Interviewer: What surface of the target does this binder cover?

Designer: The target is an EthD family reductase from Halobacteriales, and the 70-residue minibinder covers a largely hydrophobic patch where helices meet strands. All structures and outcomes here are computed, not measured, with binding judged from each variant's modelled interface.

Interviewer: The target sequence is: MHKLVFGLSRAEGMSVQEFREYWLDEHAPVASELPGLRRYTVSFPTDPDRSQYDGFAQLYFDDEVALQAAMDSTEGGETARDLANFTGDSMLQMVVEEHVVVGESEGDRGEPSKGPNGDRREPRGPT

The starting binder, our first working design, is: NFPKDLENSPLSFFFFTYFRAMLRKPNLSPSFREEIKKLFKFLEPVSYEKFVERMGEKEGEEAYKLYKSL

Modelled complex:
């Protein structure tokens, strides 16, 4: 599985709150239409003053061919155009292959746990 | 900040579209504008025909015209 990773800075004059709201409410619906997109996550720093980027995106595709087709699509163009509306002059970008060291791989997920495992921890805590 | 080898990137057309949109912004810093120009100059061997092949005629022509205006 191939993954596209973005670390993004917010546009000039945009607050952290405005950046997050635009991304989730305006941009993400556009990017969600990318063909072949299997998973899309958006992450925001818990402490913005200590972070190098204002947000982090991960977009998942089956392979490099699927990723390429998505980036070359009409939806890819719309996503790229809209990205400029809320981002600034600093970016991290990588195309990567994910290796799960701890946890389950996407393709290796067997059966759901019976509920007594990781859900009892606070993995989603607002840290 | 940005990919160094945009011509060979699977995101080449994505980034041309993005940079075109960024260059239209009224408050783009001069240093960032110069960085974008450098990226486009490194892609000068990438012909207009390749832009059109990958982006279609309309989007490719607009990206090429913007590139020439830098």
């Amino acid at each position: 599985m191939h993954k596209l990773v973005f670390g993004l800075s917010r546009a000039e004059g945009m607050s952290v709150q405005e950046f997050r709201e635009y991304w989730l409410d305006e941009h993400a619906p556009v990017a969600s239409e990318l063909p072949g997109l299997r998973r899309y996550t958006v992450s925001f720093p818990t402490d913005p003053d200590r972070s190098q980027y204002d947000g982090f995106a991960q977009l998942y595709f089956d392979d490099e061919v699927a990723l390429q087709a998505a980036m070359d699509s009409t939806e890819g163009g719309e996503t790229a155009r809209d990205l400029a509306n809320f981002t600034g002059d600093s970016m991290l970008q990588m195309v990567v292959e994910e290796h799960v060291v701890v946890g389950e791989s996407e393709g290796d997920r067997g059966e759901p746990s019976k509920g007594p495992n990781g859900d009892r921890r606070e993995p989603r805590g607002p840290t | 900040n940005f990919p160094k080898d945009l011509e060979n990137s699977p995101l080449s057309f994505f980034f041309f579209t993005y940079f075109r949109a960024m260059l239209r912004k009224p408050n783009l810093s001069p240093s960032f504008r110069e960085e974008i120009k450098k990226l486009f100059k490194f892609l000068e061997p990438v012909s207009y025909e390749k832009f059109v092949e990958r982006m279609g005629e309309k989007e490719g022509e607009e990206a090429y015209k913007l590139y020439k205006s830098l």

Round one pairs F32→Q with E44→R. Binder F32, in helix 2, rests against target D89, while loop residue E44 has no lasting target contact. Beneficial, detrimental or neutral?

Designer: Predicted to be strongly detrimental. The binder no longer has a reliable placement, so there are no new contacts to read. This pair alone cannot tell us which swap is responsible.

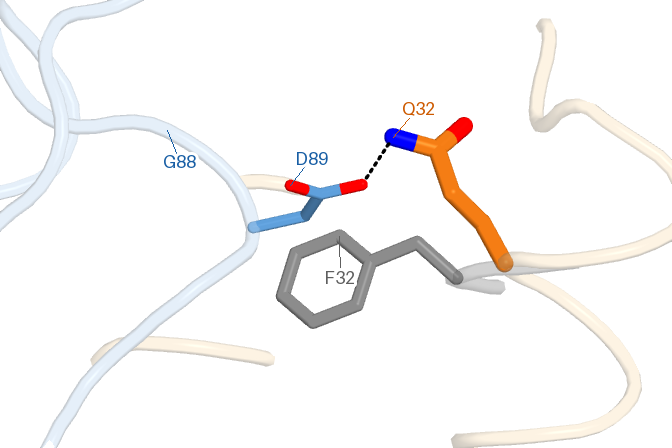
Binder F32→Q near target G88 and D89, with the old side chain gray, the new one orange and target residues blue. Each close-up shows one of several predicted models, with close polar atoms joined by dashes; a bond that most other predictions lack is treated as absent in the text.

Interviewer: Round two makes F14→R and T17→W in helix 1. F14 nestles among target F6, M71, T79, A80 and L83, and T17 meets target G77 and A80. Does binding improve?

Designer: No, predicted binding is far worse, with no convincing complex. Burying a charge among hydrophobic residues could be costly, as could forcing tryptophan against the target helix.

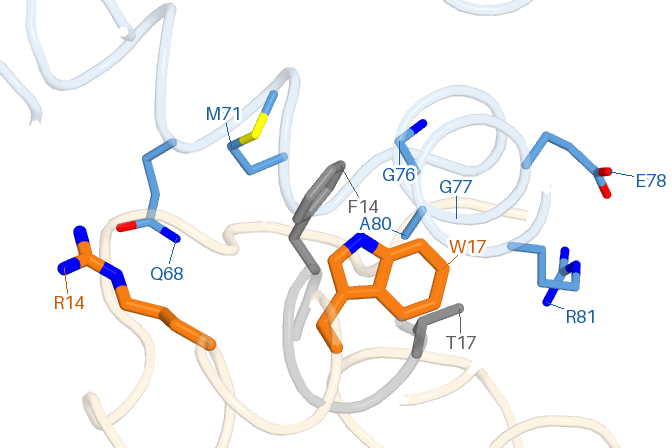
Binder F14→R and T17→W overlaid on the earlier pose, with target M71, G77 and A80 among the residues drawn.

Interviewer: Round three is F32→Q alone, replacing the ring beside target D89. Is it true that binding would be unaffected?

Designer: No, it is expected to drop sharply, and the placement is again uncertain. This swap is enough without E44→R. The ring may support both the contact with the target loop and the binder's own fold in a way polar glutamine cannot.

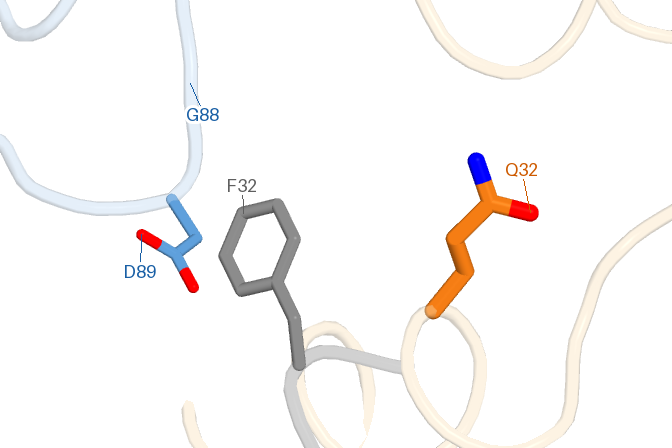
Binder F32→Q overlaid on the earlier pose, beside target G88 and D89.

Interviewer: Round four combines T17→F and R54→N. T17 lies against target G77 and A80, and R54, in helix 3, forms a salt bridge with target D72. Is this variant predicted to be the better binder?

Designer: No, predicted much worse, with no dependable binding arrangement. Asparagine cannot make the salt bridge, and phenylalanine may crowd the target helix. Both bulky replacements for T17 come with another swap, so crowding remains a guess.

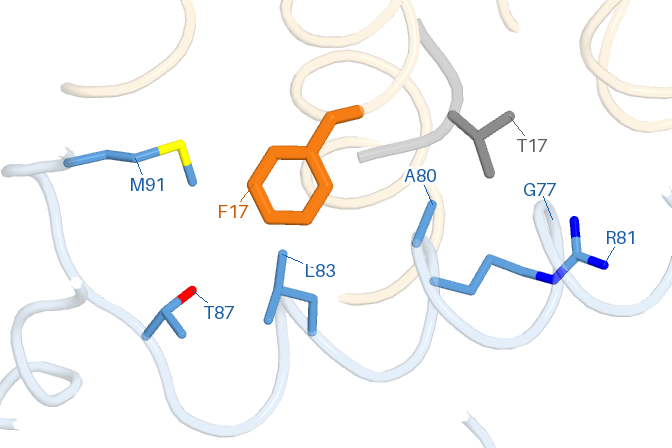
Binder T17→F overlaid on the earlier pose, with target residues including G77, A80 and R81.

Interviewer: Round five is Y18→L in helix 1. The tyrosine touches target L83, A84 and M91 and hydrogen-bonds to target T87. Which label fits: beneficial, detrimental or neutral?

Designer: Detrimental, by a wide predicted margin, and no trustworthy complex emerges. Leucine is hydrophobic too, but probably lacks the reach to span this patch, and it has no hydroxyl to offer target T87.

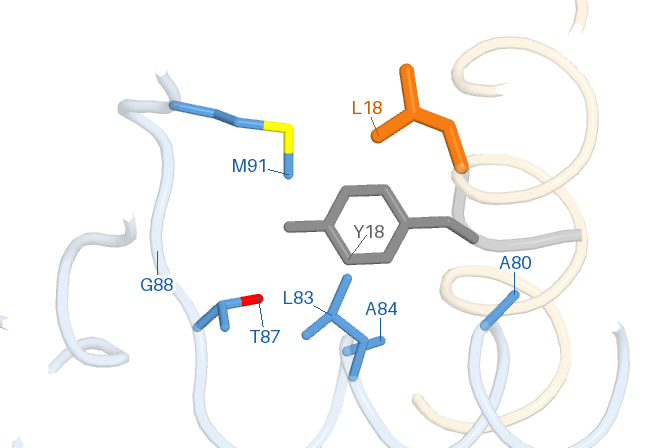
Binder Y18→L overlaid on the earlier pose, with target residues including L83, A84, T87 and M91.

Interviewer: Round six brings F14→Q and F15→N. F14 sits in the patch around target M71 and L83, while its helix neighbour F15 contacts target F6, M91 and Q93. Does the pair bind better?

Designer: No, modelled binding is far weaker, and the binder's position is unresolved. Small polar amides presumably cover this hydrophobic surface poorly, though their separate effects are hidden here.

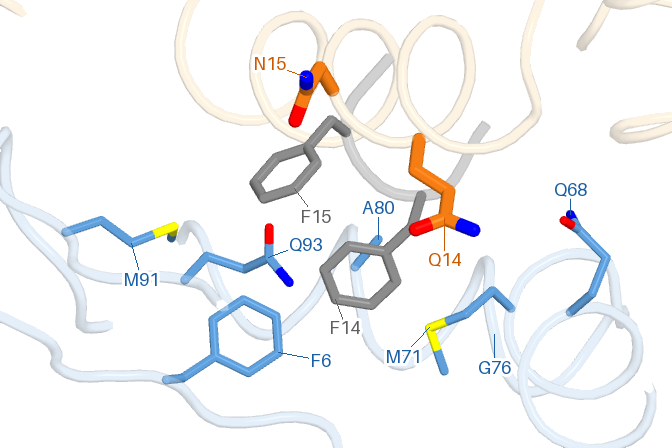
Binder F14→Q and F15→N overlaid on the earlier pose, with target residues including F6, M71, M91 and Q93.

Interviewer: Round seven makes N1→Q and P10→Q in the binder's opening loop. N1 grazes target residues D89 through L92. P10 leans on target L67, and its backbone hydrogen-bonds to target Q68. Would binding stay the same?

Designer: No, it is predicted to fall steeply. Q1 holds no stable contact, and Q10 lies against target Q68 and D72. Binder F2, L11 and T17 lose target M91, Q93 and G77, respectively. Proline's rigidity may have organized the loop, but neither swap is isolated.

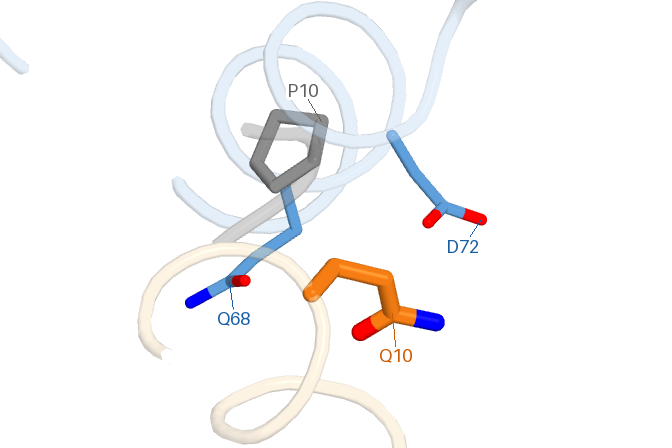
Binder P10→Q near target Q68 and D72, with the old binder overlaid on the new pose.

Interviewer: Round eight pairs N1→W, at that lightly touching tip, with F15→H, at the ring against target F6, M91 and Q93. Is this the better predicted binder?

Designer: No, predicted worse. W1 reaches target M91, while H15 touches and hydrogen-bonds to target Q93 only. Binder K50 gains a salt bridge to target D72 and R54 meets target S73, but L11 leaves target Q93. The gains may not repay the lost hydrophobic coverage at position 15.

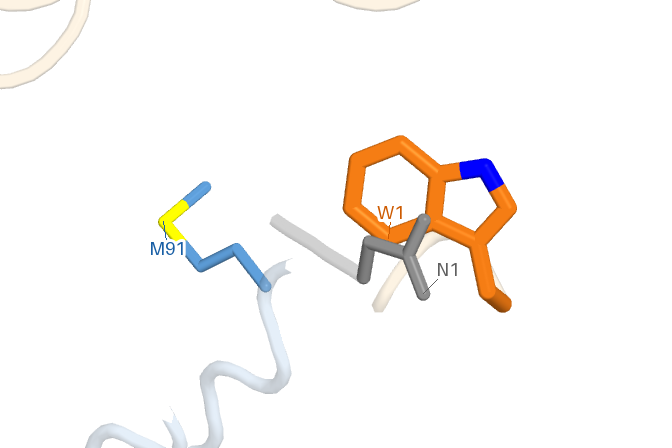
Binder N1→W near target M91, with the old binder overlaid on the new pose.

Interviewer: Round nine is F51→Y, at a helix 3 position with no persistent target contact. Beneficial, detrimental or neutral?

Designer: Predicted to be strongly beneficial, so it enters the working design. Y51 makes no steady contact either. Elsewhere, binder P3, F13 and Y18 gain target M91, G77 and A80, respectively, while L11 loses target L4. The added hydroxyl might adjust how the binder sits, but the contacts do not reveal how.

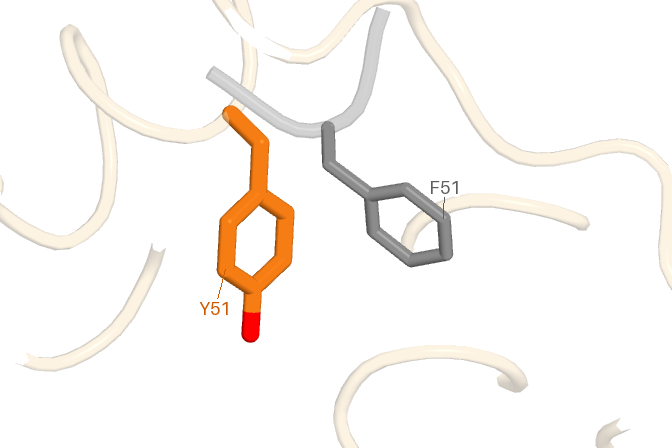
Binder F51→Y, with the old binder overlaid on the new pose and no target residue near enough to draw.

Interviewer: Round ten tries F2→L in the opening loop, where F2 now rests on target D89 and M91. Does that strengthen binding?

Designer: No, computed binding is much poorer. L2 has no lasting contact, binder N1 loses its backbone hydrogen bonds to target D89 and M91, and P3 leaves target Q93. Binder P10 and L11 do pick up target Q68 and L4. The ring probably holds the binder's tip against the target strand.

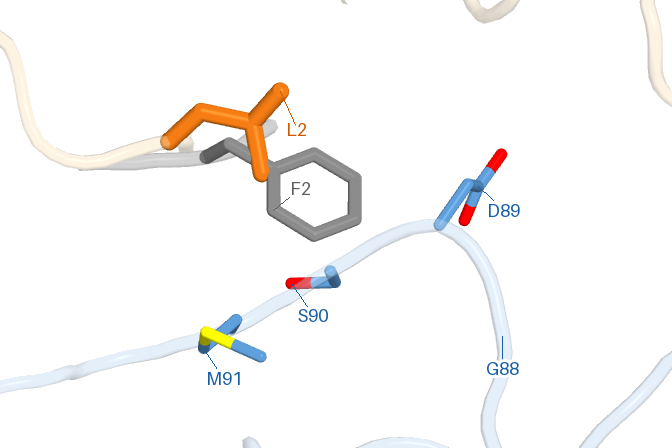
Binder F2→L beside target G88, D89, S90 and M91.

Interviewer: Round eleven is F13→I in helix 1, where the ring spans target D72 and G77. Is it true that this leaves binding unchanged?

Designer: No, a large drop is predicted. I13 keeps only target D72. Binder N1 loses its backbone bond to target D89, and P3 loses target M91 and Q93, although P10, L11 and F15 gain target Q68, L4 and F6, respectively. A flat ring likely covers the surface at glycine better than branched isoleucine does.

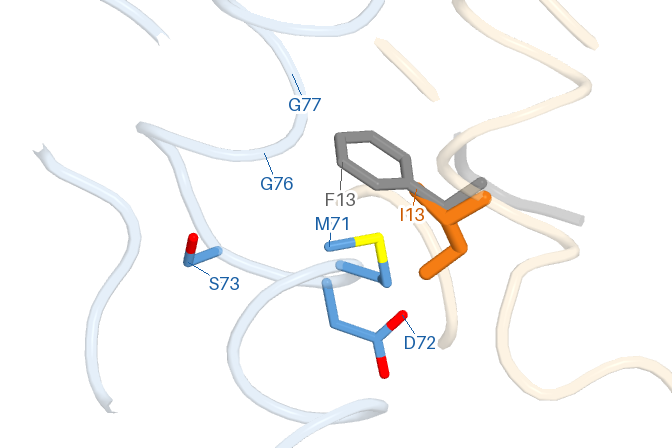
Binder F13→I with target M71, D72, S73, G76 and G77.

Interviewer: Round twelve combines F14→H and Y18→I. F14 occupies the patch around target F6 and M71, while Y18 covers target A80, L83, A84 and M91 and bonds to T87. Is the variant predicted to be better?

Designer: No, predicted far worse, without a credible placement. Histidine is more polar than phenylalanine, and isoleucine lacks tyrosine's ring and hydroxyl. Either could matter.

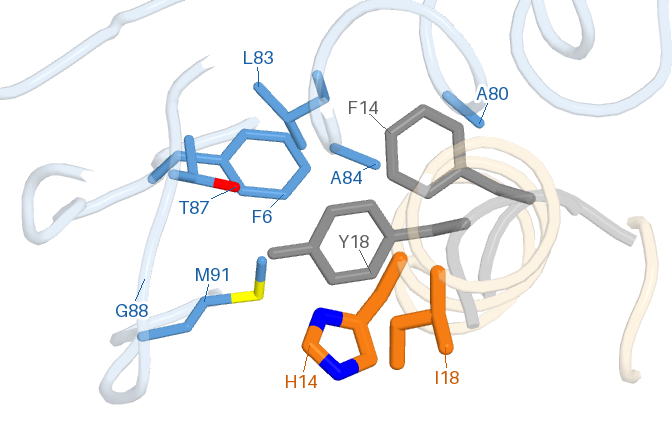
Binder F14→H and Y18→I overlaid on the earlier pose, with target residues including F6, L83, T87 and M91.

Interviewer: Round thirteen is F14→L alone, facing target F6, M71, T79, A80 and L83. Would you call it beneficial, detrimental or neutral?

Designer: Severely detrimental in the prediction, which settles on no clear complex. Hydrophobicity alone seems insufficient. The site probably needs phenylalanine's size and flat, nonpolar face, which also fits the arginine, glutamine and histidine variants.

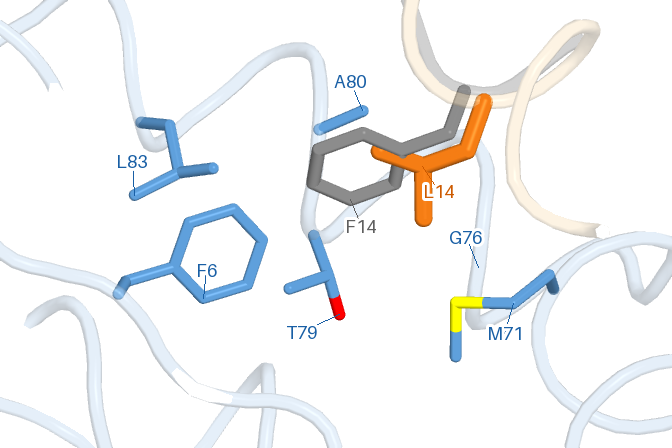
Binder F14→L among target F6, M71, G76, T79, A80 and L83.

Interviewer: Round fourteen makes E7→K in the opening loop and R20→Y in helix 1. Neither old residue consistently touches the target. Does binding go up?

Designer: Yes, predicted binding goes up, and both swaps join the working design. Neither new residue holds a target contact, so the contacts leave the gain unexplained, and neither swap can take sole credit.

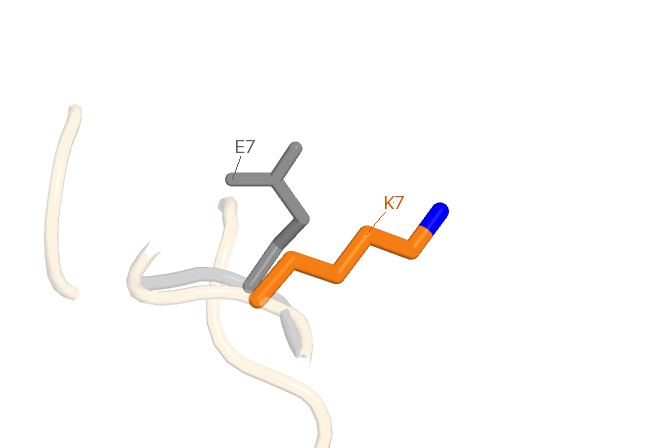
Binder E7→K, with no target residue near enough to draw.

Interviewer: Round fifteen is F15→N alone. F15 currently lies against target M91 and Q93. Would binding be unaffected?

Designer: No, it is expected to fall a long way. N15 hydrogen-bonds to target Q93 but loses M91, while binder L11 regains target L4. As with histidine, a polar bond seems a poor substitute for hydrophobic packing.

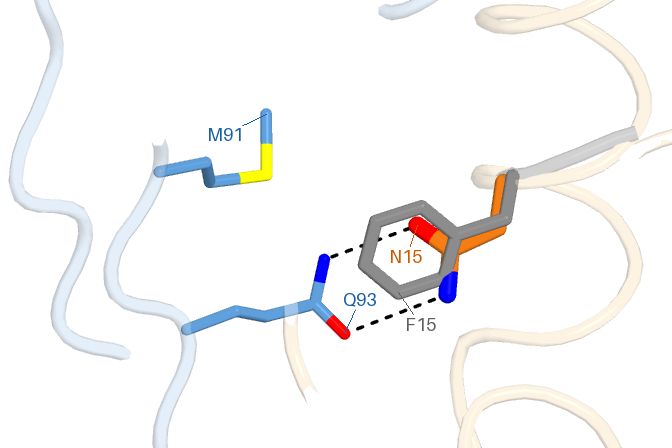
Binder F15→N beside target M91 and Q93.

Interviewer: Round sixteen is N27→R, at a loop residue that just brushes target E12. Is this predicted to be the better binder?

Designer: No, predicted worse. Despite the opposite charges, R27 forms no salt bridge or other stable target contact, though binder L11 picks up target L4. Asparagine may suit the loop's shape, but the contacts offer no clear reason.

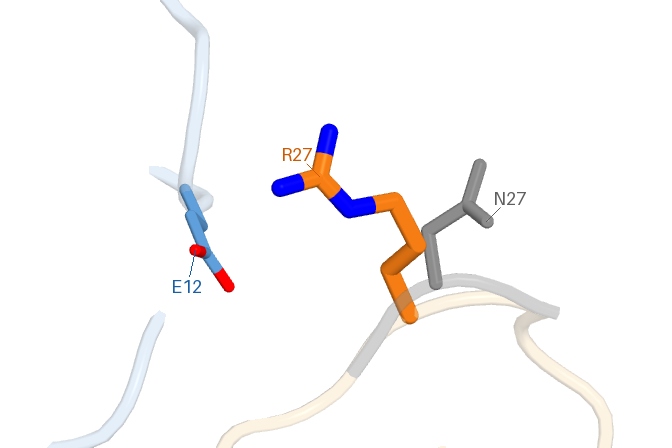
Binder N27→R with target E12.

Interviewer: Which design comes out best overall?

Designer: The one carrying F51→Y, E7→K and R20→Y, predicted to bind far better than the start, with a confidently modelled interface. Its sequence is: NFPKDLKNSPLSFFFFTYFYAMLRKPNLSPSFREEIKKLFKFLEPVSYEKYVERMGEKEGEEAYKLYKSL

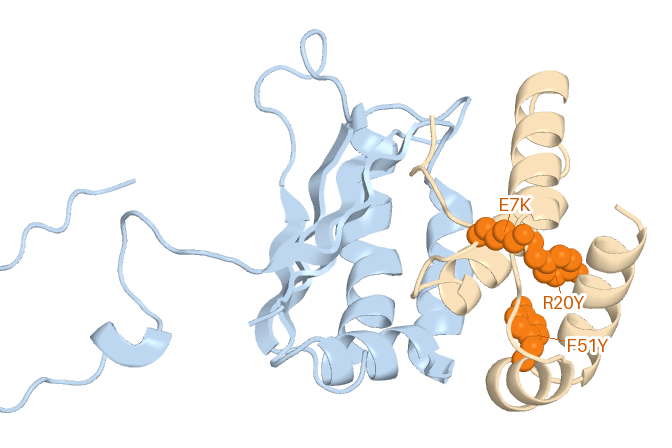
The final complex, with the target pale blue, the binder pale orange and the side chains from E7→K, R20→Y and F51→Y as orange spheres.

Interviewer: What does this target want from a binder?

Designer: The predictions favor an aromatic face on helix 1: F13 over target D72 and G77, F14 among target F6, M71, A80 and L83, F15 on target M91 and Q93, and Y18 across target L83, A84 and M91, with a hydrogen bond to T87.

Around that face, they favor phenylalanine at binder positions 2 and 32, near target D89, and an opening loop whose backbone pairs with target D89 and M91. Keeping binder P10, a small residue at 17 and R54 beside target D72 looks prudent, though that evidence comes from paired swaps.

They disfavor polar or smaller aliphatic replacements for the interface rings, and arginine at 27. The predicted gains come from keeping those rings and changing positions without steady target contact: tyrosine at 51, and lysine at 7 together with tyrosine at 20.